We started from a nanobody that sat against a patch of helix and strand on its target, a two-component system response regulator from the Bacteroidota/Chlorobiota group.

Target sequence: MKPGSRILIVDDNDDFRFMLATALQNHGYLVTEAADGEEALTKLKTTNNDMAIVDLDMPKLNGLALSKKVKDAAPDFPIIMVTGYAQFYSAAEILSVGVDAFLQKPVPMEKLLDVINRM

Starting nanobody sequence: QVQLQESGGGLVQAGGSLRLSCAASGRTDSILIIGWFRQAPGKEREFVAAITWINGRTKYVDSVKGRFTISRDNSKNTVYLEMNSLKPEDTAVYYCGALVKLEFTLNSPESYDYWGQGTQVTVSS

Predicted starting complex, target first:
């Protein structure tokens, strides 16, 4: 993704989401924010997003189901999943979604920017 | 331990076709994703296509969409890259890689733990 691309961030942690949005904006990206899956789906319909970063550590939201719904409708839409609990997901679960990256938190900003740039 | 062997490379005229094979052996039950990468002289290894081992989901780099097809044959532990409408800029050594870790970036060579030796594809104009 080039600078100027729009990245949707889906994360129910306000502090993480604001910090990540600020960092991405400082590197030239446009940012759309969502605190839950319903908000994320709404913003995907109402704003042109070029990719998404989906935090799976949201107790009230099934980030896997959200991501699978998006990928089933738009297989080429890049999705990066992040979690602090990677050990609780099976390979079958993650691969069935079709995400472009699955990353263990903490993800250093330099690594996240490199992954975004490859999308 | 996973072993990979590519085959099917060669010299072909522009507009032609080739089918590459990536045969996997060893601990193939550990494979999550097979990716094809290519490396032209003086360039870094770049992503071409990937397929998930279990359920056959595919991803392609934009420059090959509509021309290349990745597929698998579960009974033979083999992944294929069918390359059609070949162009001189497709000239490279093609490598298959096996990704065995759940933490990954699909199009990053650093996510792939095992590699074949490569097969040369040369597309003449």
């Amino acid at each position: 993704m080039k600078p100027g691309s729009r990245i949707l961030i889906v994360d129910d942690n306000d502090d993480f989401r604001f910090m990540l949005a600020t960092a991405l904006q400082n590197h030239g990206y446009l940012v759309t924010e969502a605190a839950d899956g319903e908000e994320a789906l709404t913003k995907l319909k109402t704003t042109n997003n070029d990719m998404a970063i989906v935090d799976l550590d949201m107790p009230k939201l099934n980030g896997l189901a959200l991501s699978k719904k998006v990928k089933d409708a738009a297989p080429d839409f890049p999705i990066i999943m992040v979690t602090g609990y990677a050990q609780f997901y099976s390979a079958a679960e993650i691969l069935s979604v079709g995400v472009d990256a699955f990353l263990q938190k903490p993800v250093p900003m330099e690594k996240l920017l490199d992954v975004i740039n490859r999308m | 331990q996973v072993q990979l062997q590519e085959s099917g490379g060669g010299l072909v005229q522009a507009g032609g076709s080739l089918r590459l094979s990536c045969a996997a052996s060893g601990r193939t039950d550990s494979i999550l994703i097979i990716g094809w990468f290519r490396q032209a002289p003086g360039k870094e290894r770049e992503f071409v296509a990937a397929i998930t081992w279990i359920n056959g989901r595919t991803k392609y780099v934009d420059s090959v969409k509509g021309r290349f097809t990745i597929s698998r044959d579960n009974s033979k532990n083999t992944v294929y890259l069918e390359m059609n409408s070949l162009k001189p800029e497709d000239t490279a050594v093609y490598y298959c890689g096996a990704l065995v870790k759940l933490e990954f970036t699909l199009n990053s060579p650093e996510s792939y733990d095992y590699w074949g030796q490569g097969t040369q594809v040369t597309v003449s104009s």

Residues are numbered sequentially along each chain, not by an antibody scheme. Every structure and every verdict on binding here was computed, and nothing was measured.

The nanobody's CDR1 and CDR2 loops gathered around the target helix carrying A91 and L95. CDR3 ran along the target strand from A101 to Q104 and reached R118 on another helix. Each mutant was built on the working design, meaning the best one so far, and compared with it.

We began with T52V in CDR2, where the threonine rested against the target's L95. With this replacement, predicted binding went up. Valine kept the contact, although the binder's R57 lost its salt bridge to the target's D72. Valine is nearly threonine's shape, with a methyl in place of the hydroxyl, which probably suited a greasy neighbor better. T52V joined the working design.

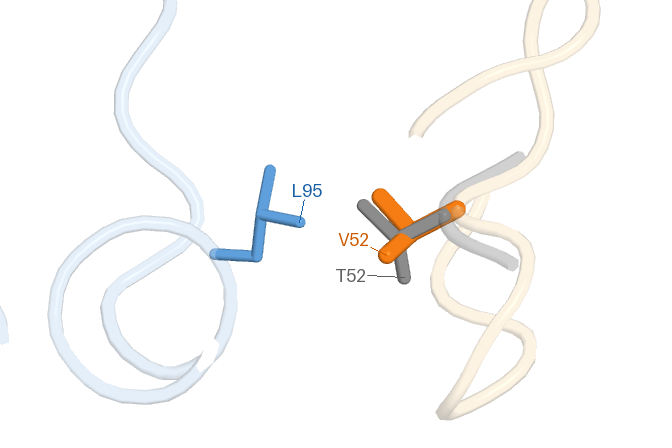
T52V beside the target's L95, with the old side chain in gray, the new one in orange and target residues in blue. These views use one predicted model apiece and draw its polar contacts as dashes; the text counts only contacts that most of the models share.

Next came L32D in CDR1, whose leucine lay against the target's A91 and L95. Honestly, this mutant looked like a step backward in the prediction. Aspartate touched only L95, and the binder's L102 lost the target's Y89 and I94. A charge was probably unwelcome on this nonpolar surface.

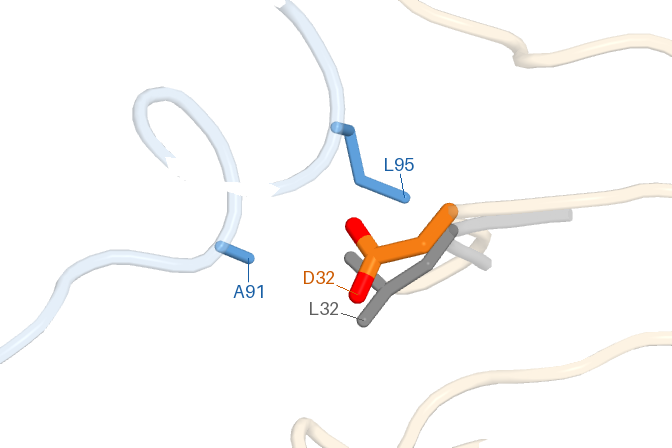
L32D with the target's A91 and L95.

In CDR3, F104L replaced a ring that nestled among the target's I94, L95, A101 and F102, while its backbone hydrogen-bonded to that of F102. Placed in the working design, it shifted predicted binding unfavorably. The backbone bond survived, but the packing vanished. Leucine is hydrophobic too, so what went missing was likely the ring's reach and breadth.

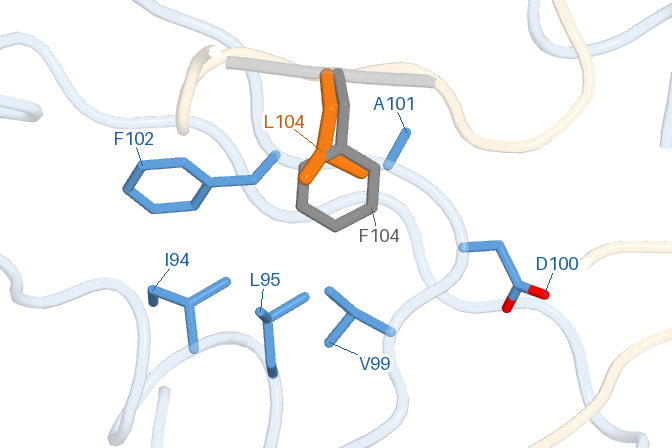
F104L among the target's I94, L95, A101 and F102.

V52S took us back to the valine against the target's L95. This variant was predicted to bind far less strongly. Serine only grazed L95, and a new contact between the binder's L102 and the target's S90 did not compensate. Being small and polar, serine presumably left the leucine poorly covered.

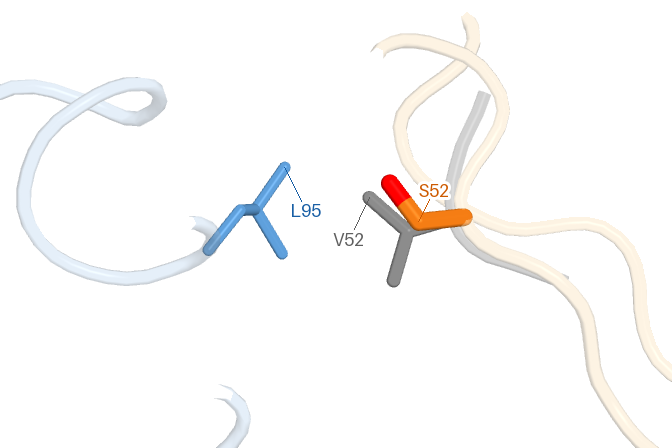
V52S next to the target's L95.

V52L put a larger side chain at that same contact with L95. Introduced into the working design, it produced a loss in predicted binding. Leucine still met L95, and the binder's I54 now did too, but the binder's E103 lost its hydrogen bond to the backbone of the target's Q104. The extra bulk may have nudged the nanobody out of position. Valine stayed.

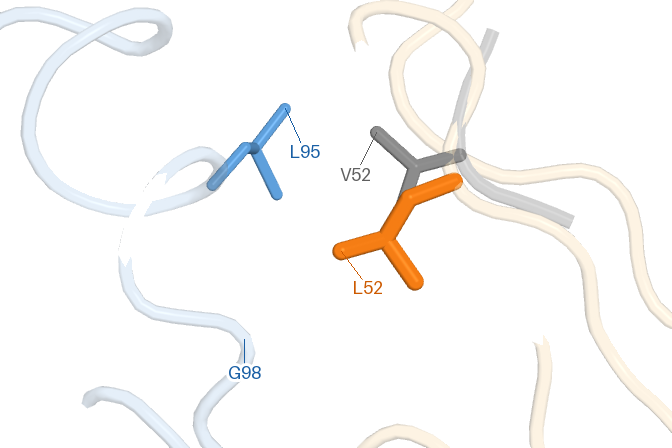
V52L with the target's L95 and G98.

Then came L102R in CDR3, where the leucine touched the target's Y89, A91, I94 and F102. The computed outcome was no real change in binding. Arginine kept the contact with F102 and traded the others for hydrogen bonds to the target backbone at A86, Q87 and Y89. Its long stem and polar tip apparently repaid about what was lost. We kept leucine.

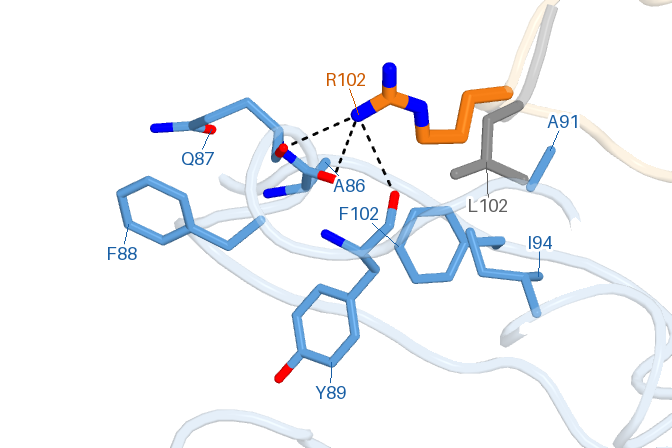
L102R with the target's A86, Q87, Y89, A91, I94 and F102.

L106V changed a CDR3 residue that leaned on the target's D100 and shared a backbone hydrogen bond with it. When this replacement was applied, modelled binding rose. Valine preserved both interactions. Elsewhere, the binder's K59 lost a like-charge encounter with the target's K71, while the binder's L102 and E103 slipped off the target's Y89 and L103, respectively. Relief of repulsion may have helped, as may valine's preference for an extended backbone, but the contacts did not settle it. L106V was carried forward.

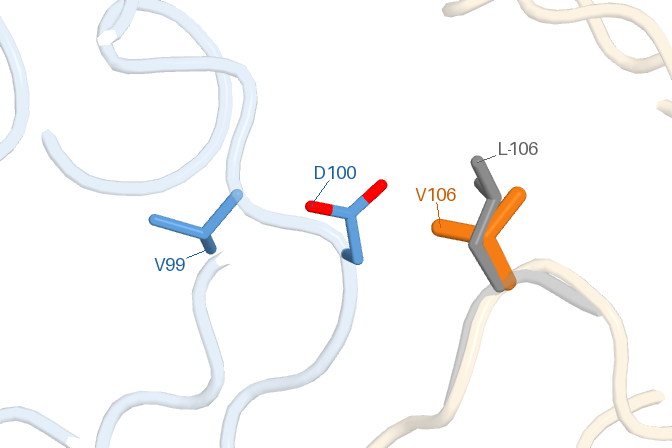
L106V alongside the target's V99 and D100.

The next mutant paired I54E in CDR2 with E110D in CDR3. The isoleucine touched the target's A92, and the glutamate by then had no steady partner. In the prediction, the pair looked like an improvement. Neither new residue held a steady target contact, so the contacts did not explain the gain, and neither replacement could take the credit alone. Both entered the working design.

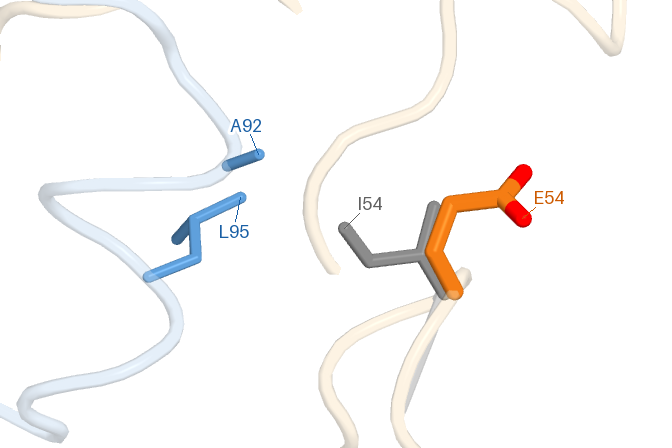
I54E with the target's A92 and L95.

N107H altered the CDR3 asparagine that hydrogen-bonded to the backbone of the target's R118. In the working design, it shifted predicted binding sharply for the worse. Histidine lay against the target's D100 and R118 without making that bond, and the binder's S108 came away from R118. The ring probably could not reproduce the geometry of the compact amide.

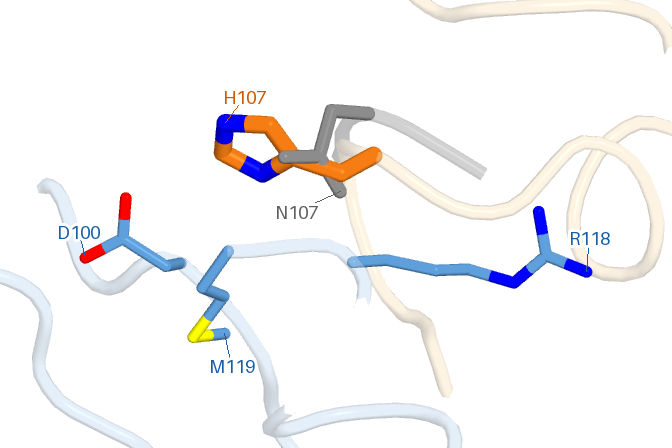
N107H near the target's D100, R118 and M119.

L102I and N107L came together, replacing the leucine on the target's A91, I94 and F102 and that same asparagine at the target's R118. This variant was expected to bind much less strongly. Isoleucine exchanged the target's I94 for S90, and the new leucine touched R118 with no hydrogen bond. Losing that bond again was a plausible cause, though either replacement could have contributed.

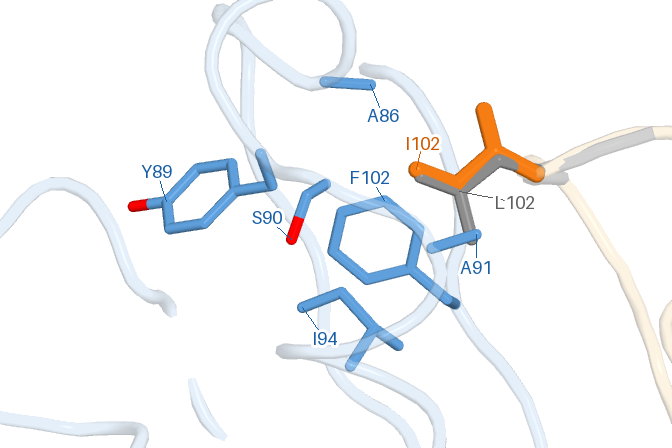
L102I with the target's S90, A91, I94 and F102.

K101A shortened a CDR3 lysine that had no lasting contact with the target. It produced no net change in predicted binding. Alanine made no steady contact either, suggesting that this side chain contributed little to the interface. The lysine remained.

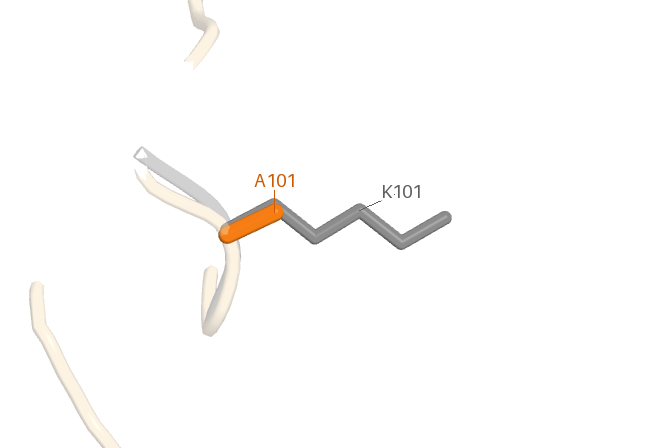
K101A, with no target residue close enough to be drawn.

L102I returned, now with T105R. The leucine sat on the target's A91, I94 and F102, and the threonine on the target's A101. The computed outcome was a large loss of binding. Isoleucine again swapped I94 for S90. Arginine spread over the target's A101, L103, K111 and V115, bringing its positive charge near that of K111, and the binder's S108 lost the target's R118. Crowding and repulsion were plausible, but L102I was never tried alone, so the blame could not be divided.

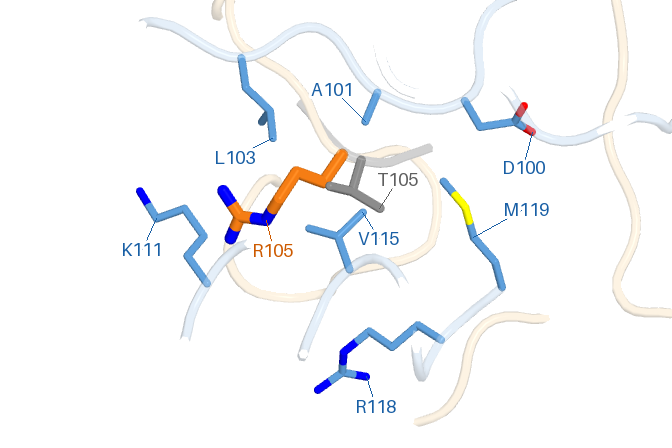
T105R with the target's A101, L103, K111 and V115.

L102S with F104I changed neighbors that shared the target's I94 and F102, with the leucine also touching A91 and the ring L95 and A101. With both applied, predicted binding fell steeply. The model could not place the nanobody with confidence, so there were no new contacts to trust. Shrinking both side chains may have removed too much of the hydrophobic core.

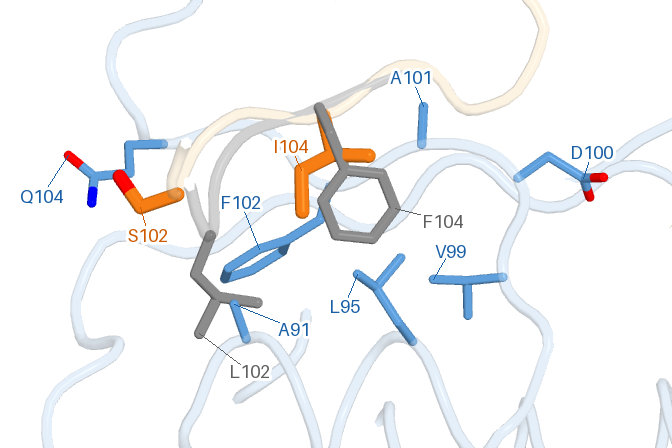
F104I and L102S with the target's A91, L95, A101 and F102.

L102S was also tried alone, removing the leucine from the target's A91, I94 and F102. Honestly, the prediction made it look like a big step backward. Serine barely reached A91 and F102, and the binder's L32 moved from the target's A91 to A92. Since arginine had been tolerated, polarity alone seemed an unlikely explanation. Serine was probably too short either to pack or to reach the backbone that arginine had found.

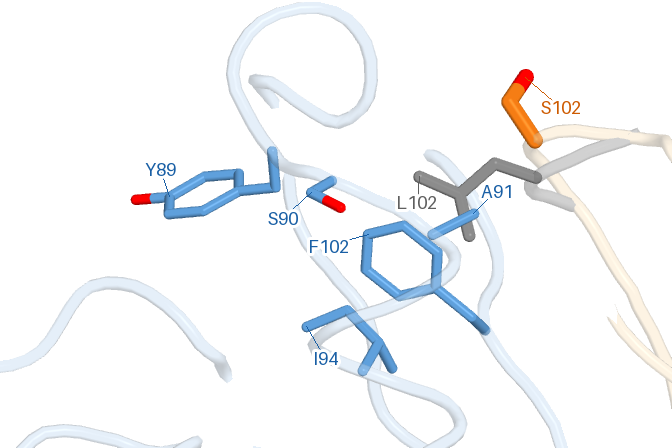
L102S with the target's A91, I94 and F102.

T105Y replaced the threonine resting on the target's A101. Placed in the working design, it shifted modelled binding very unfavorably. Tyrosine touched the target's A101, V115, R118 and M119 and hydrogen-bonded to the backbone of R118 and M119. Meanwhile, the binder's N107 lost its bond to R118, and S108 lost its contact there. The ring seemed to win its contacts by displacing its neighbors.

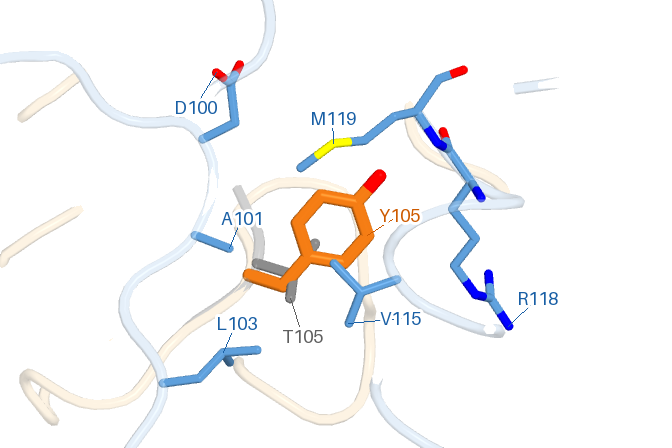
T105Y with the target's A101, V115, R118 and M119.

The best design overall carried T52V, I54E, L106V and E110D. It had a confidently modelled interface and was predicted to bind far better than the starting nanobody.

Final sequence: QVQLQESGGGLVQAGGSLRLSCAASGRTDSILIIGWFRQAPGKEREFVAAIVWENGRTKYVDSVKGRFTISRDNSKNTVYLEMNSLKPEDTAVYYCGALVKLEFTVNSPDSYDYWGQGTQVTVSS

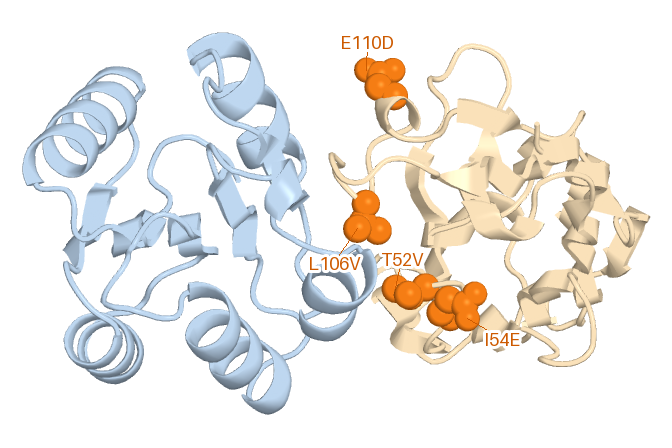
The whole final complex, with the target in pale blue, the binder in pale orange and side chains that differ from the start as orange spheres.

So what did this target want? The predictions favored close nonpolar cover for its A91, I94, L95 and F102. On the binder, that meant leucine at 32, a compact valine at 52, the phenylalanine ring at 104, and a side chain with enough reach at 102, where arginine did about as well as leucine.

Along the target's strand, the favored design kept backbone hydrogen bonds from binder positions 104 and 106, with valine preferred to leucine at 106. A small threonine at 105 appeared to leave room for asparagine at 107 to bond to the backbone of the target's R118. Salt bridges from the binder's K59, K65 and E103 to the target's D100, D76 and K111, respectively, persisted but were never tested directly. Acidic residues at binder positions 54 and 110 were favored as a pair, for unclear reasons.

The predictions argued against aspartate at binder position 32, serine at 52 or 102, extra bulk at 52 or 105, and giving up the ring at 104 or the amide at 107. Additional contacts were no guarantee of better predicted binding, especially when they came at the expense of an existing hydrogen bond to the target's backbone.